# Substitutions in a minibinder against a putative phage tail assembly chaperone

The target was a putative phage tail assembly chaperone from Victivallis, or possibly one domain of it.

Target sequence: MDNHKEITLIAGDKELKFNVGISEYNRYLDEMTMTDKVVPAENFLRRTLADKAQKPLLDELCNAGLTLELAGSVIQEFRPQVTITVKK

Starting minibinder, 77 residues: SPPPATPEEVERARAFVEESPNFREMVEEIRERARAGEPPERLVRDDLIFMAFLRAHFPGLPDEQIVAALVAYLREQ

Structure prediction before any mutation:
Amino acid sequence: MDNHKEITLIAGDKELKFNVGISEYNRYLDEMTMTDKVVPAENFLRRTLADKAQKPLLDELCNAGLTLELAGSVIQEFRPQVTITVKK
Amino acid sequence: SPPPATPEEVERARAFVEESPNFREMVEEIRERARAGEPPERLVRDDLIFMAFLRAHFPGLPDEQIVAALVAYLREQ
């Protein structure tokens, strides 16, 4: 089973759904810096948007300045579901 | 004021910082700015995305306690 989690956000009267797995989480982790937060957040939201027909709605929300709030909400609802067994 | 971070909370902060080289870099920048006089608690708290990752790593812990744990880890270094 893939370790994707579906996360639903409510924006006004609209739902947005995001399918997030460990690879998308790790990619966002690797792109994020102290000074470059908005473009990685936009990329993360676009990569994980479950219904691509909602891309114009996502773009509208990001243009309204909600990019970081949306990405942060998705990230804090996603937790890596990793059981790590160290080989030694 | 929030209670001091426990050793377990500080160890969890260490695990968080070691999850990614980018988290290590961000903590090092916070440490440098703290040495220059900026309050590290505010630097962490005001970073919405960094806090979102921290919240994911510390489920069920209030923000003030998460920040205290990370700052305690940062100062031990």

All structures and binding effects here were computed rather than measured, and may be mistaken.

## Round 1: Ile49Lys

Ile49, in the binder's fourth helix, lay against the target's Met32, Lys37, Leu68 and Ala71. Replacing it with lysine was predicted to destabilize the complex, and the variant could not be placed reliably on the target. A positive charge probably fitted badly among these mostly nonpolar side chains, especially beside the target's own lysine.

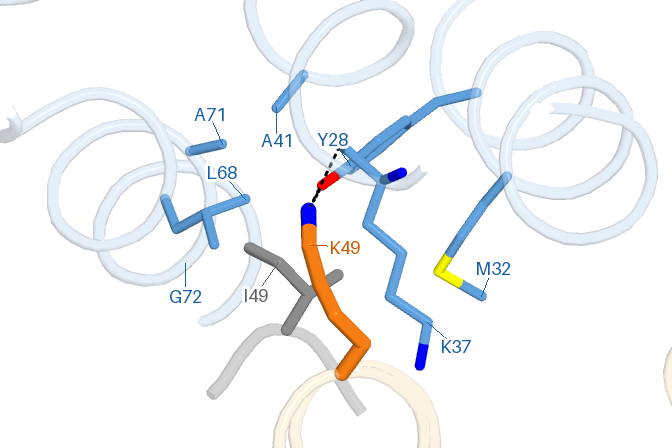
Ile49Lys near the target's Met32, Lys37, Leu68 and Ala71, with the old side chain gray, the new one orange and target residues blue. Throughout, dashed lines are the polar contacts of just the one model drawn; only those that persist from model to model count as bonds in the text.

## Round 2: Phe23Lys + Ile49Thr + Phe50Tyr

Phe23, in the binder's second helix, rested on the target's Leu29 and Met32. Ile49 had the contacts just described, while its neighbor Phe50 had no consistent partner on the target. Computed binding went down, and no dependable binding mode emerged. All three substitutions added polarity, but this round could not separate their effects.

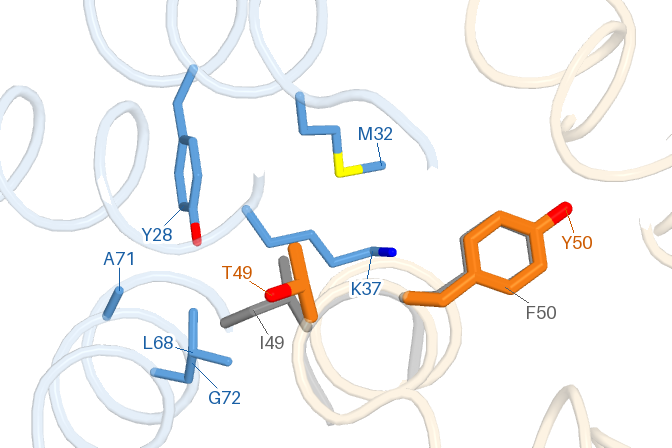
Ile49Thr and Phe50Tyr, with target residues including Tyr28, Met32, Lys37 and Leu68.

## Round 3: Glu19Met

Glu19, in the binder's first helix, only grazed the target's Tyr25. With methionine there, predicted binding was essentially unchanged. Met19 did settle against Tyr25, as a flexible nonpolar chain readily can on an aromatic ring, but the contact brought no clear benefit. The starting sequence remained the working design.

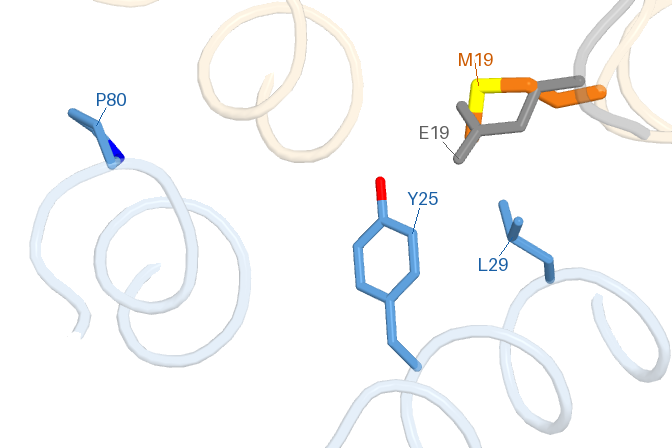
Glu19Met with the target's Tyr25, Leu29 and Pro80.

## Round 4: Asp47Gly + Phe53Tyr + Pro59Val

The binder's Asp47, in a loop, formed a salt bridge with the target's Lys37. Phe53, in the fourth helix, sat among the target's Tyr25, Tyr28, Leu29, Met32 and Ile75, and Pro59, in the following loop, touched target Arg79. The predicted effect of the three substitutions was negative, and the binder's position became uncertain. Removing the carboxylate and introducing a hydroxyl into a hydrophobic cluster were both plausible costs, though neither was tested alone.

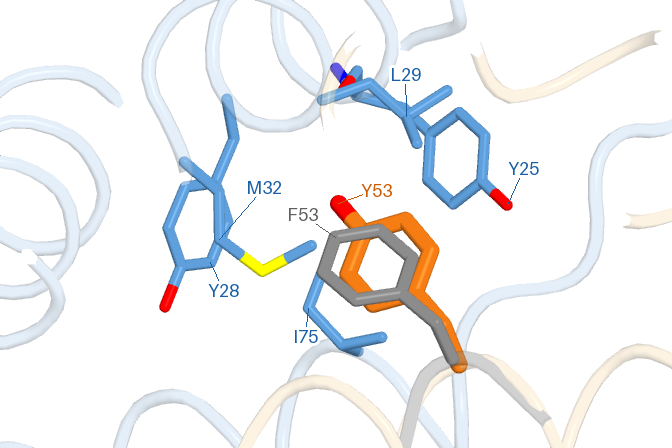
Phe53Tyr, laid onto the earlier design's pose, among the target's Tyr25, Tyr28, Leu29, Met32 and Ile75.

## Round 5: Ala56Gly

Ala56, in the binder's fourth helix, made glancing contact with the target's Ile75, Gln76 and Arg79. The glycine variant was neither a better nor a poorer predicted binder. Gly56 brushed target Arg79 and Pro80, and the binder's Ser20 picked up a contact with target Leu29. The alanine methyl apparently contributed little at this stage, but the substitution was not kept.

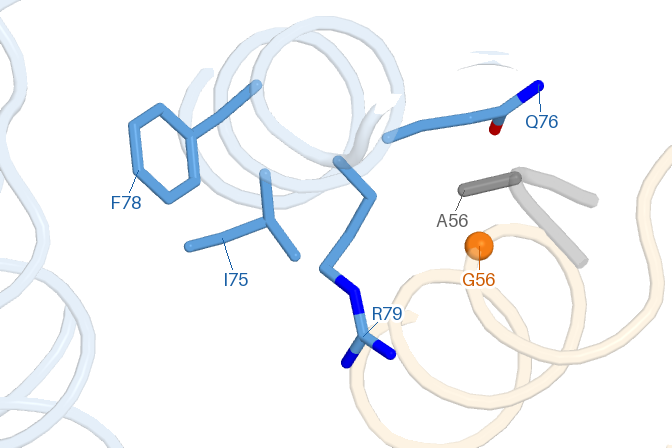
Ala56Gly with the target's Ile75, Gln76, Phe78 and Arg79.

## Round 6: Phe23Lys + Ala52Val + Pro59Gly

On the binder, Phe23 covered the target's Leu29 and Met32, Ala52 in the fourth helix faced target Gly72, and Pro59 met target Arg79. Together these substitutions were predicted to stabilize the complex, and the variant became the working design.

Lys23 still lay along Leu29 and Met32 but also hydrogen-bonded to their backbones. Lysine can do both, with methylenes for packing and an amino group to donate to carbonyl oxygens. Val52 reached the target's Ile75, while Gly59 only skimmed target Val82. Elsewhere, the binder's Phe16 gained a contact with Leu29, its Leu48 left target Leu68, and its Asn22 and Arg55 lost hydrogen bonds to the target's Leu29 backbone and Gln76, respectively.

The interface had evidently shifted, and no single substitution could be credited. Phe23Lys had also been part of round 2, so its presence alone did not decide the outcome.

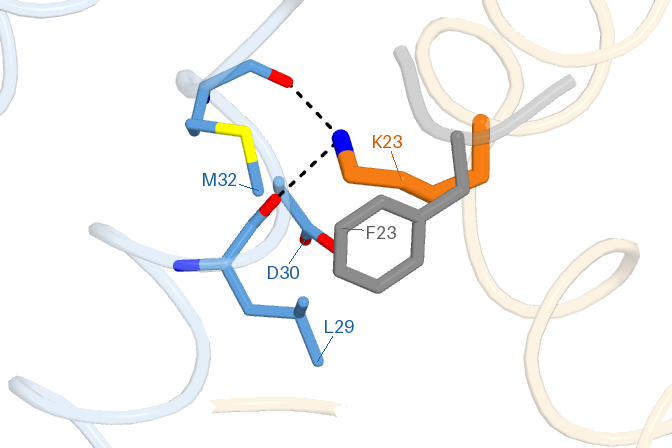
Phe23Lys, with the old binder laid onto the new pose, beside the target's Leu29, Asp30 and Met32.

## Round 7: Phe50Tyr

In the new working design, the binder's Phe50 leaned on the target's Met32. Adding a hydroxyl to its ring made a poorer predicted binder, with no convincing placement on the target. The extra polarity or length may have been awkward beside the methionine. The same substitution could therefore have contributed to the decline in round 2.

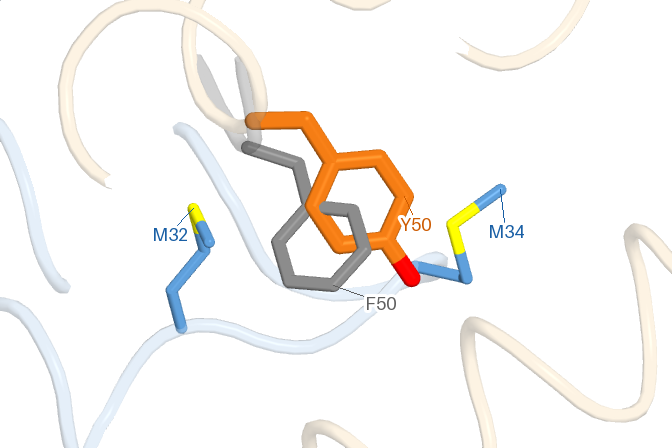
Phe50Tyr near the target's Met32 and Met34.

## Round 8: Ile49Val + Gly60Phe

The binder's Ile49 now packed only against target Met32, and Gly60, in the loop after the fourth helix, lightly touched target Val82. Computed binding fell sharply with this pair, leaving no reliable model of the complex. Valine removed just one carbon, whereas phenylalanine added a large ring and restricted the backbone. That made the loop substitution the more natural suspect, though it was not isolated.

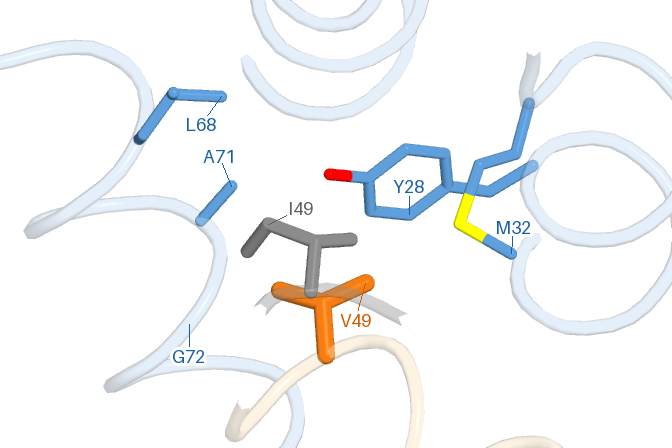
Ile49Val with the target's Tyr28, Met32, Leu68, Ala71 and Gly72.

## Round 9: Leu43Ile + Ile49Thr

Leu43, in the binder's third helix, had no lasting contact with the target, and Ile49 still rested on target Met32. The predicted effect was positive, and both substitutions were carried forward.

Thr49 contacted the target's Met32 and Lys37, Ile43 just reached target Met34, and the binder's Val52 added a contact with target Gly72. Threonine keeps isoleucine's branched shape in a smaller, uncharged, partly polar form, which may have suited a spot between a methionine and a lysine. Still, Ile49Thr had accompanied a decline in round 2, and its share of this gain was unknown.

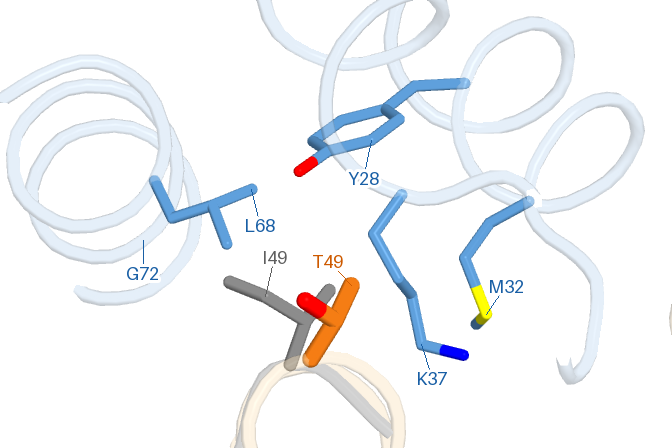
Ile49Thr with the target's Tyr28, Met32, Lys37, Leu68 and Gly72.

## Round 10: Phe50Asn + Val52Ile

By now the binder's Phe50 made only marginal contact with target Met32, while Val52 fitted against the target's Gly72 and Ile75. The double substitution was predicted to destabilize the complex severely, and the binding mode was left unresolved. Isoleucine may have been too large for the close approach at Gly72. Alternatively, asparagine, small, polar and a weak helix former, may have undermined the binder's own packing.

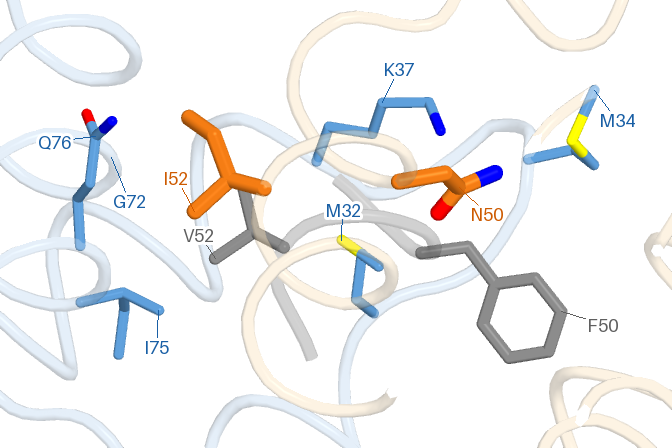
Val52Ile and Phe50Asn, with target residues including Met32, Met34, Gly72 and Ile75.

## Round 11: Phe53Lys

The binder's Phe53 remained surrounded by the target's Tyr25, Tyr28, Leu29, Met32 and Ile75. Lysine in its place gave a far poorer predicted binder, which could not be positioned with confidence. Here the effect belonged to one substitution. The likely cause was the exchange of a broad hydrophobic ring for a thin chain whose charge would be costly to bury.

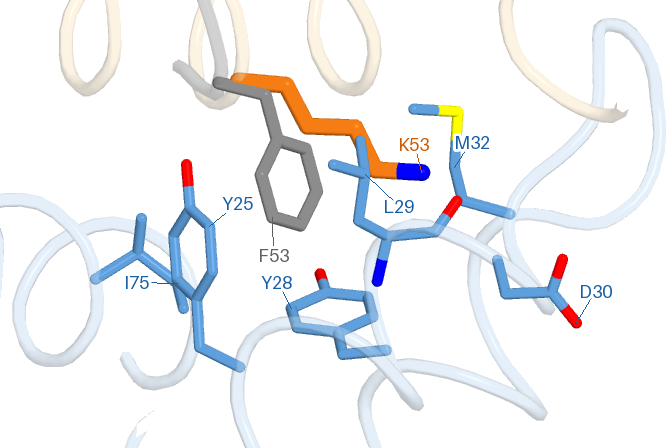
Phe53Lys, laid onto the earlier design's pose, with target residues including Tyr25, Tyr28, Leu29, Met32 and Ile75.

## Round 12: Lys23Phe + Phe53Arg

The binder's Lys23 lay on target Leu29 and hydrogen-bonded to the backbones of Leu29 and Met32, while Phe53 occupied its hydrophobic cluster. Computed binding went down steeply, and no trustworthy arrangement was found. Phenylalanine at position 23 could not supply the lysine's hydrogen bonds, and arginine brought a charge to position 53. Either could have mattered.

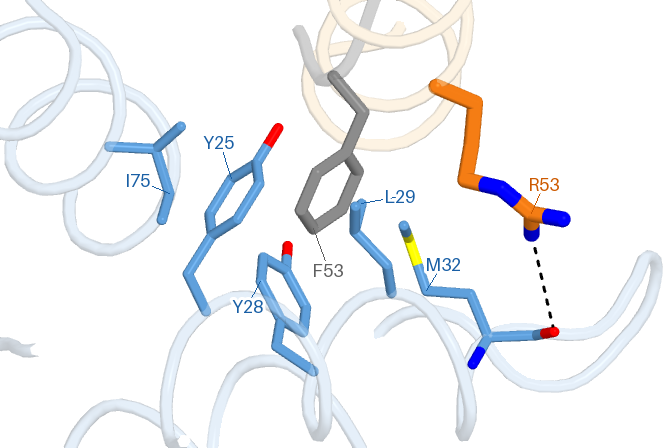
Phe53Arg among the target's Tyr25, Tyr28, Leu29, Met32 and Ile75.

## Round 13: Val27Ala

Val27, in the binder's second helix, made no regular contact with the target. Shortening it to alanine produced a better predicted binder, which became the working design. Ala27 had no steady partner on the target either, so the contacts did not explain the gain. Alanine favors helices more than valine does, and may have steadied the one carrying the binder's Asn22, Lys23 and Met26.

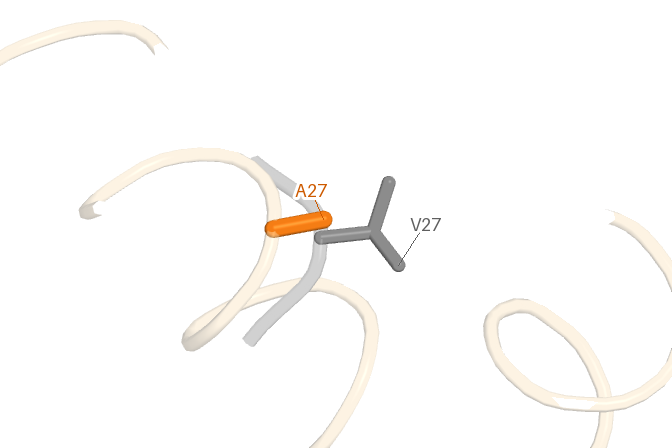
Val27Ala, with no target residue close enough to be drawn.

## Round 14: Glu19Met

In the current working design, the binder's Glu19 had no persistent contact with the target. Methionine at this position was predicted to stabilize the complex and was kept. Met19 packed against the target's Leu29, rather than Tyr25 as in round 3, where the same substitution had been neutral. The intervening substitutions had probably brought it within reach of a more useful hydrophobic partner.

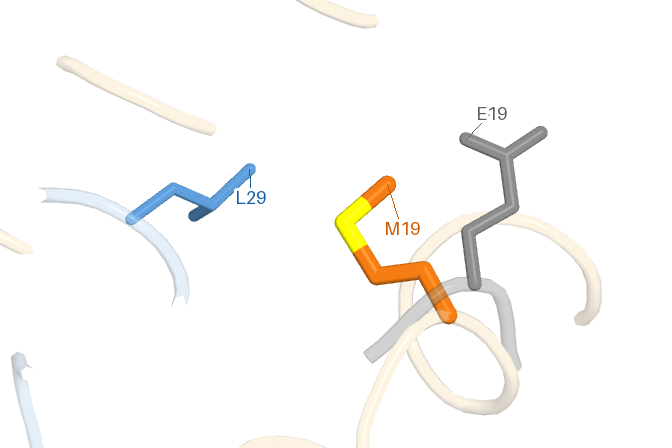
Glu19Met beside the target's Leu29.

## Round 15: Phe53Arg

The binder's Phe53 still touched the target's Tyr25, Tyr28, Leu29, Met32 and Ile75. With arginine as the only substitution, the predicted effect was strongly negative, and the complex had no well-defined geometry. Although its guanidinium group is flat like a ring, it is charged and needs water or hydrogen-bond partners, which this cluster probably could not provide. Phe53Arg alone might thus have accounted for round 12.

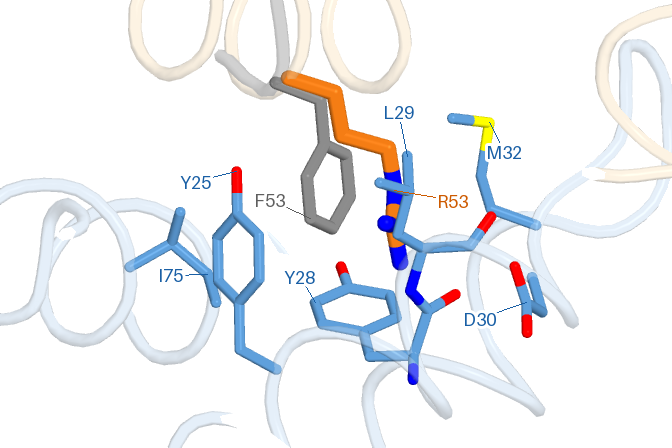
Phe53Arg, laid onto the earlier design's pose, with target residues including Tyr25, Tyr28, Leu29, Met32 and Ile75.

## Round 16: Pro39Asp + Phe50Tyr + Arg55Lys

The binder's Pro39, in a loop, had no stable contact with the target. In the fourth helix, Phe50 grazed target Met32 and Arg55 grazed target Arg79. Computed binding dropped a long way, and the working design stayed as it was.

Tyr50 spread across the target's Met32, Thr33, Met34 and Lys37, Lys55 brushed target Gln76 and Gln81, and Asp39 stayed out of contact. The binder's Ala56 traded target Tyr25 for Arg79, and its Gly60 formed a backbone hydrogen bond with target Val82. These added contacts did not explain the loss. Tyr50 may have nudged the helix into a less favorable position, consistent with its cost in round 7, but the other two substitutions could not be excluded.

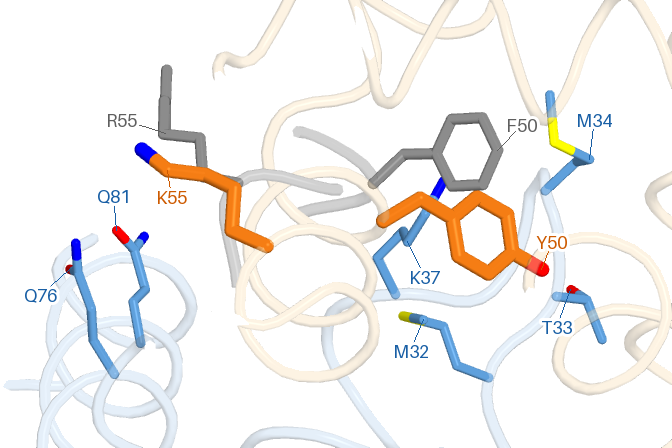
Phe50Tyr and Arg55Lys, with target residues including Met32, Thr33, Met34, Lys37, Gln76 and Gln81.

## The final design

The best design came from round 14 and carried Glu19Met + Phe23Lys + Val27Ala + Leu43Ile + Ile49Thr + Ala52Val + Pro59Gly. It was a far better predicted binder than the starting sequence, with a confidently modelled interface.

Final sequence: SPPPATPEEVERARAFVEMSPNKREMAEEIRERARAGEPPERIVRDDLTFMVFLRAHFGGLPDEQIVAALVAYLREQ

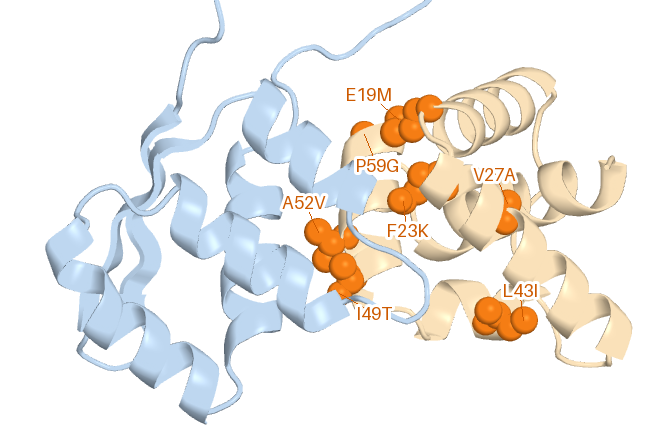
The whole final complex, with the target pale blue, the binder pale orange and the side chains that differ from the start as orange spheres.

## What this target wants from a binder

Above all, the predictions favored phenylalanine at binder position 53, among the target's Tyr25, Tyr28, Leu29, Met32 and Ile75. Further nonpolar side chains extended that core. The binder's Phe16 and Met19 covered target Leu29, its Val52 met Gly72 and Ile75, and its Ala56 touched Tyr25. Along the target's loop, the binder's Met26 lay across Met32, Thr33 and Met34, with its Glu29 and Ile30 also against Met34.

The favored polar groups had specific partners. The binder's Lys23 bonded to the backbone of target Leu29 and Met32, its Asn22 to the backbone of target Asp30, and its Asp47 formed a salt bridge with target Lys37. Small, uncharged Thr49 fitted between the target's Met32 and Lys37. None of these was tested alone, so their individual worth was less certain. Away from the interface, the predictions preferred alanine to valine at binder position 27.

The clearest things to avoid, on these predictions, were lysine or arginine at binder position 53, lysine at 49 and tyrosine at 50. Glycine at 47, asparagine at 50, isoleucine at 52, tyrosine at 53 and phenylalanine at 60 were also suspect, but appeared only in combinations.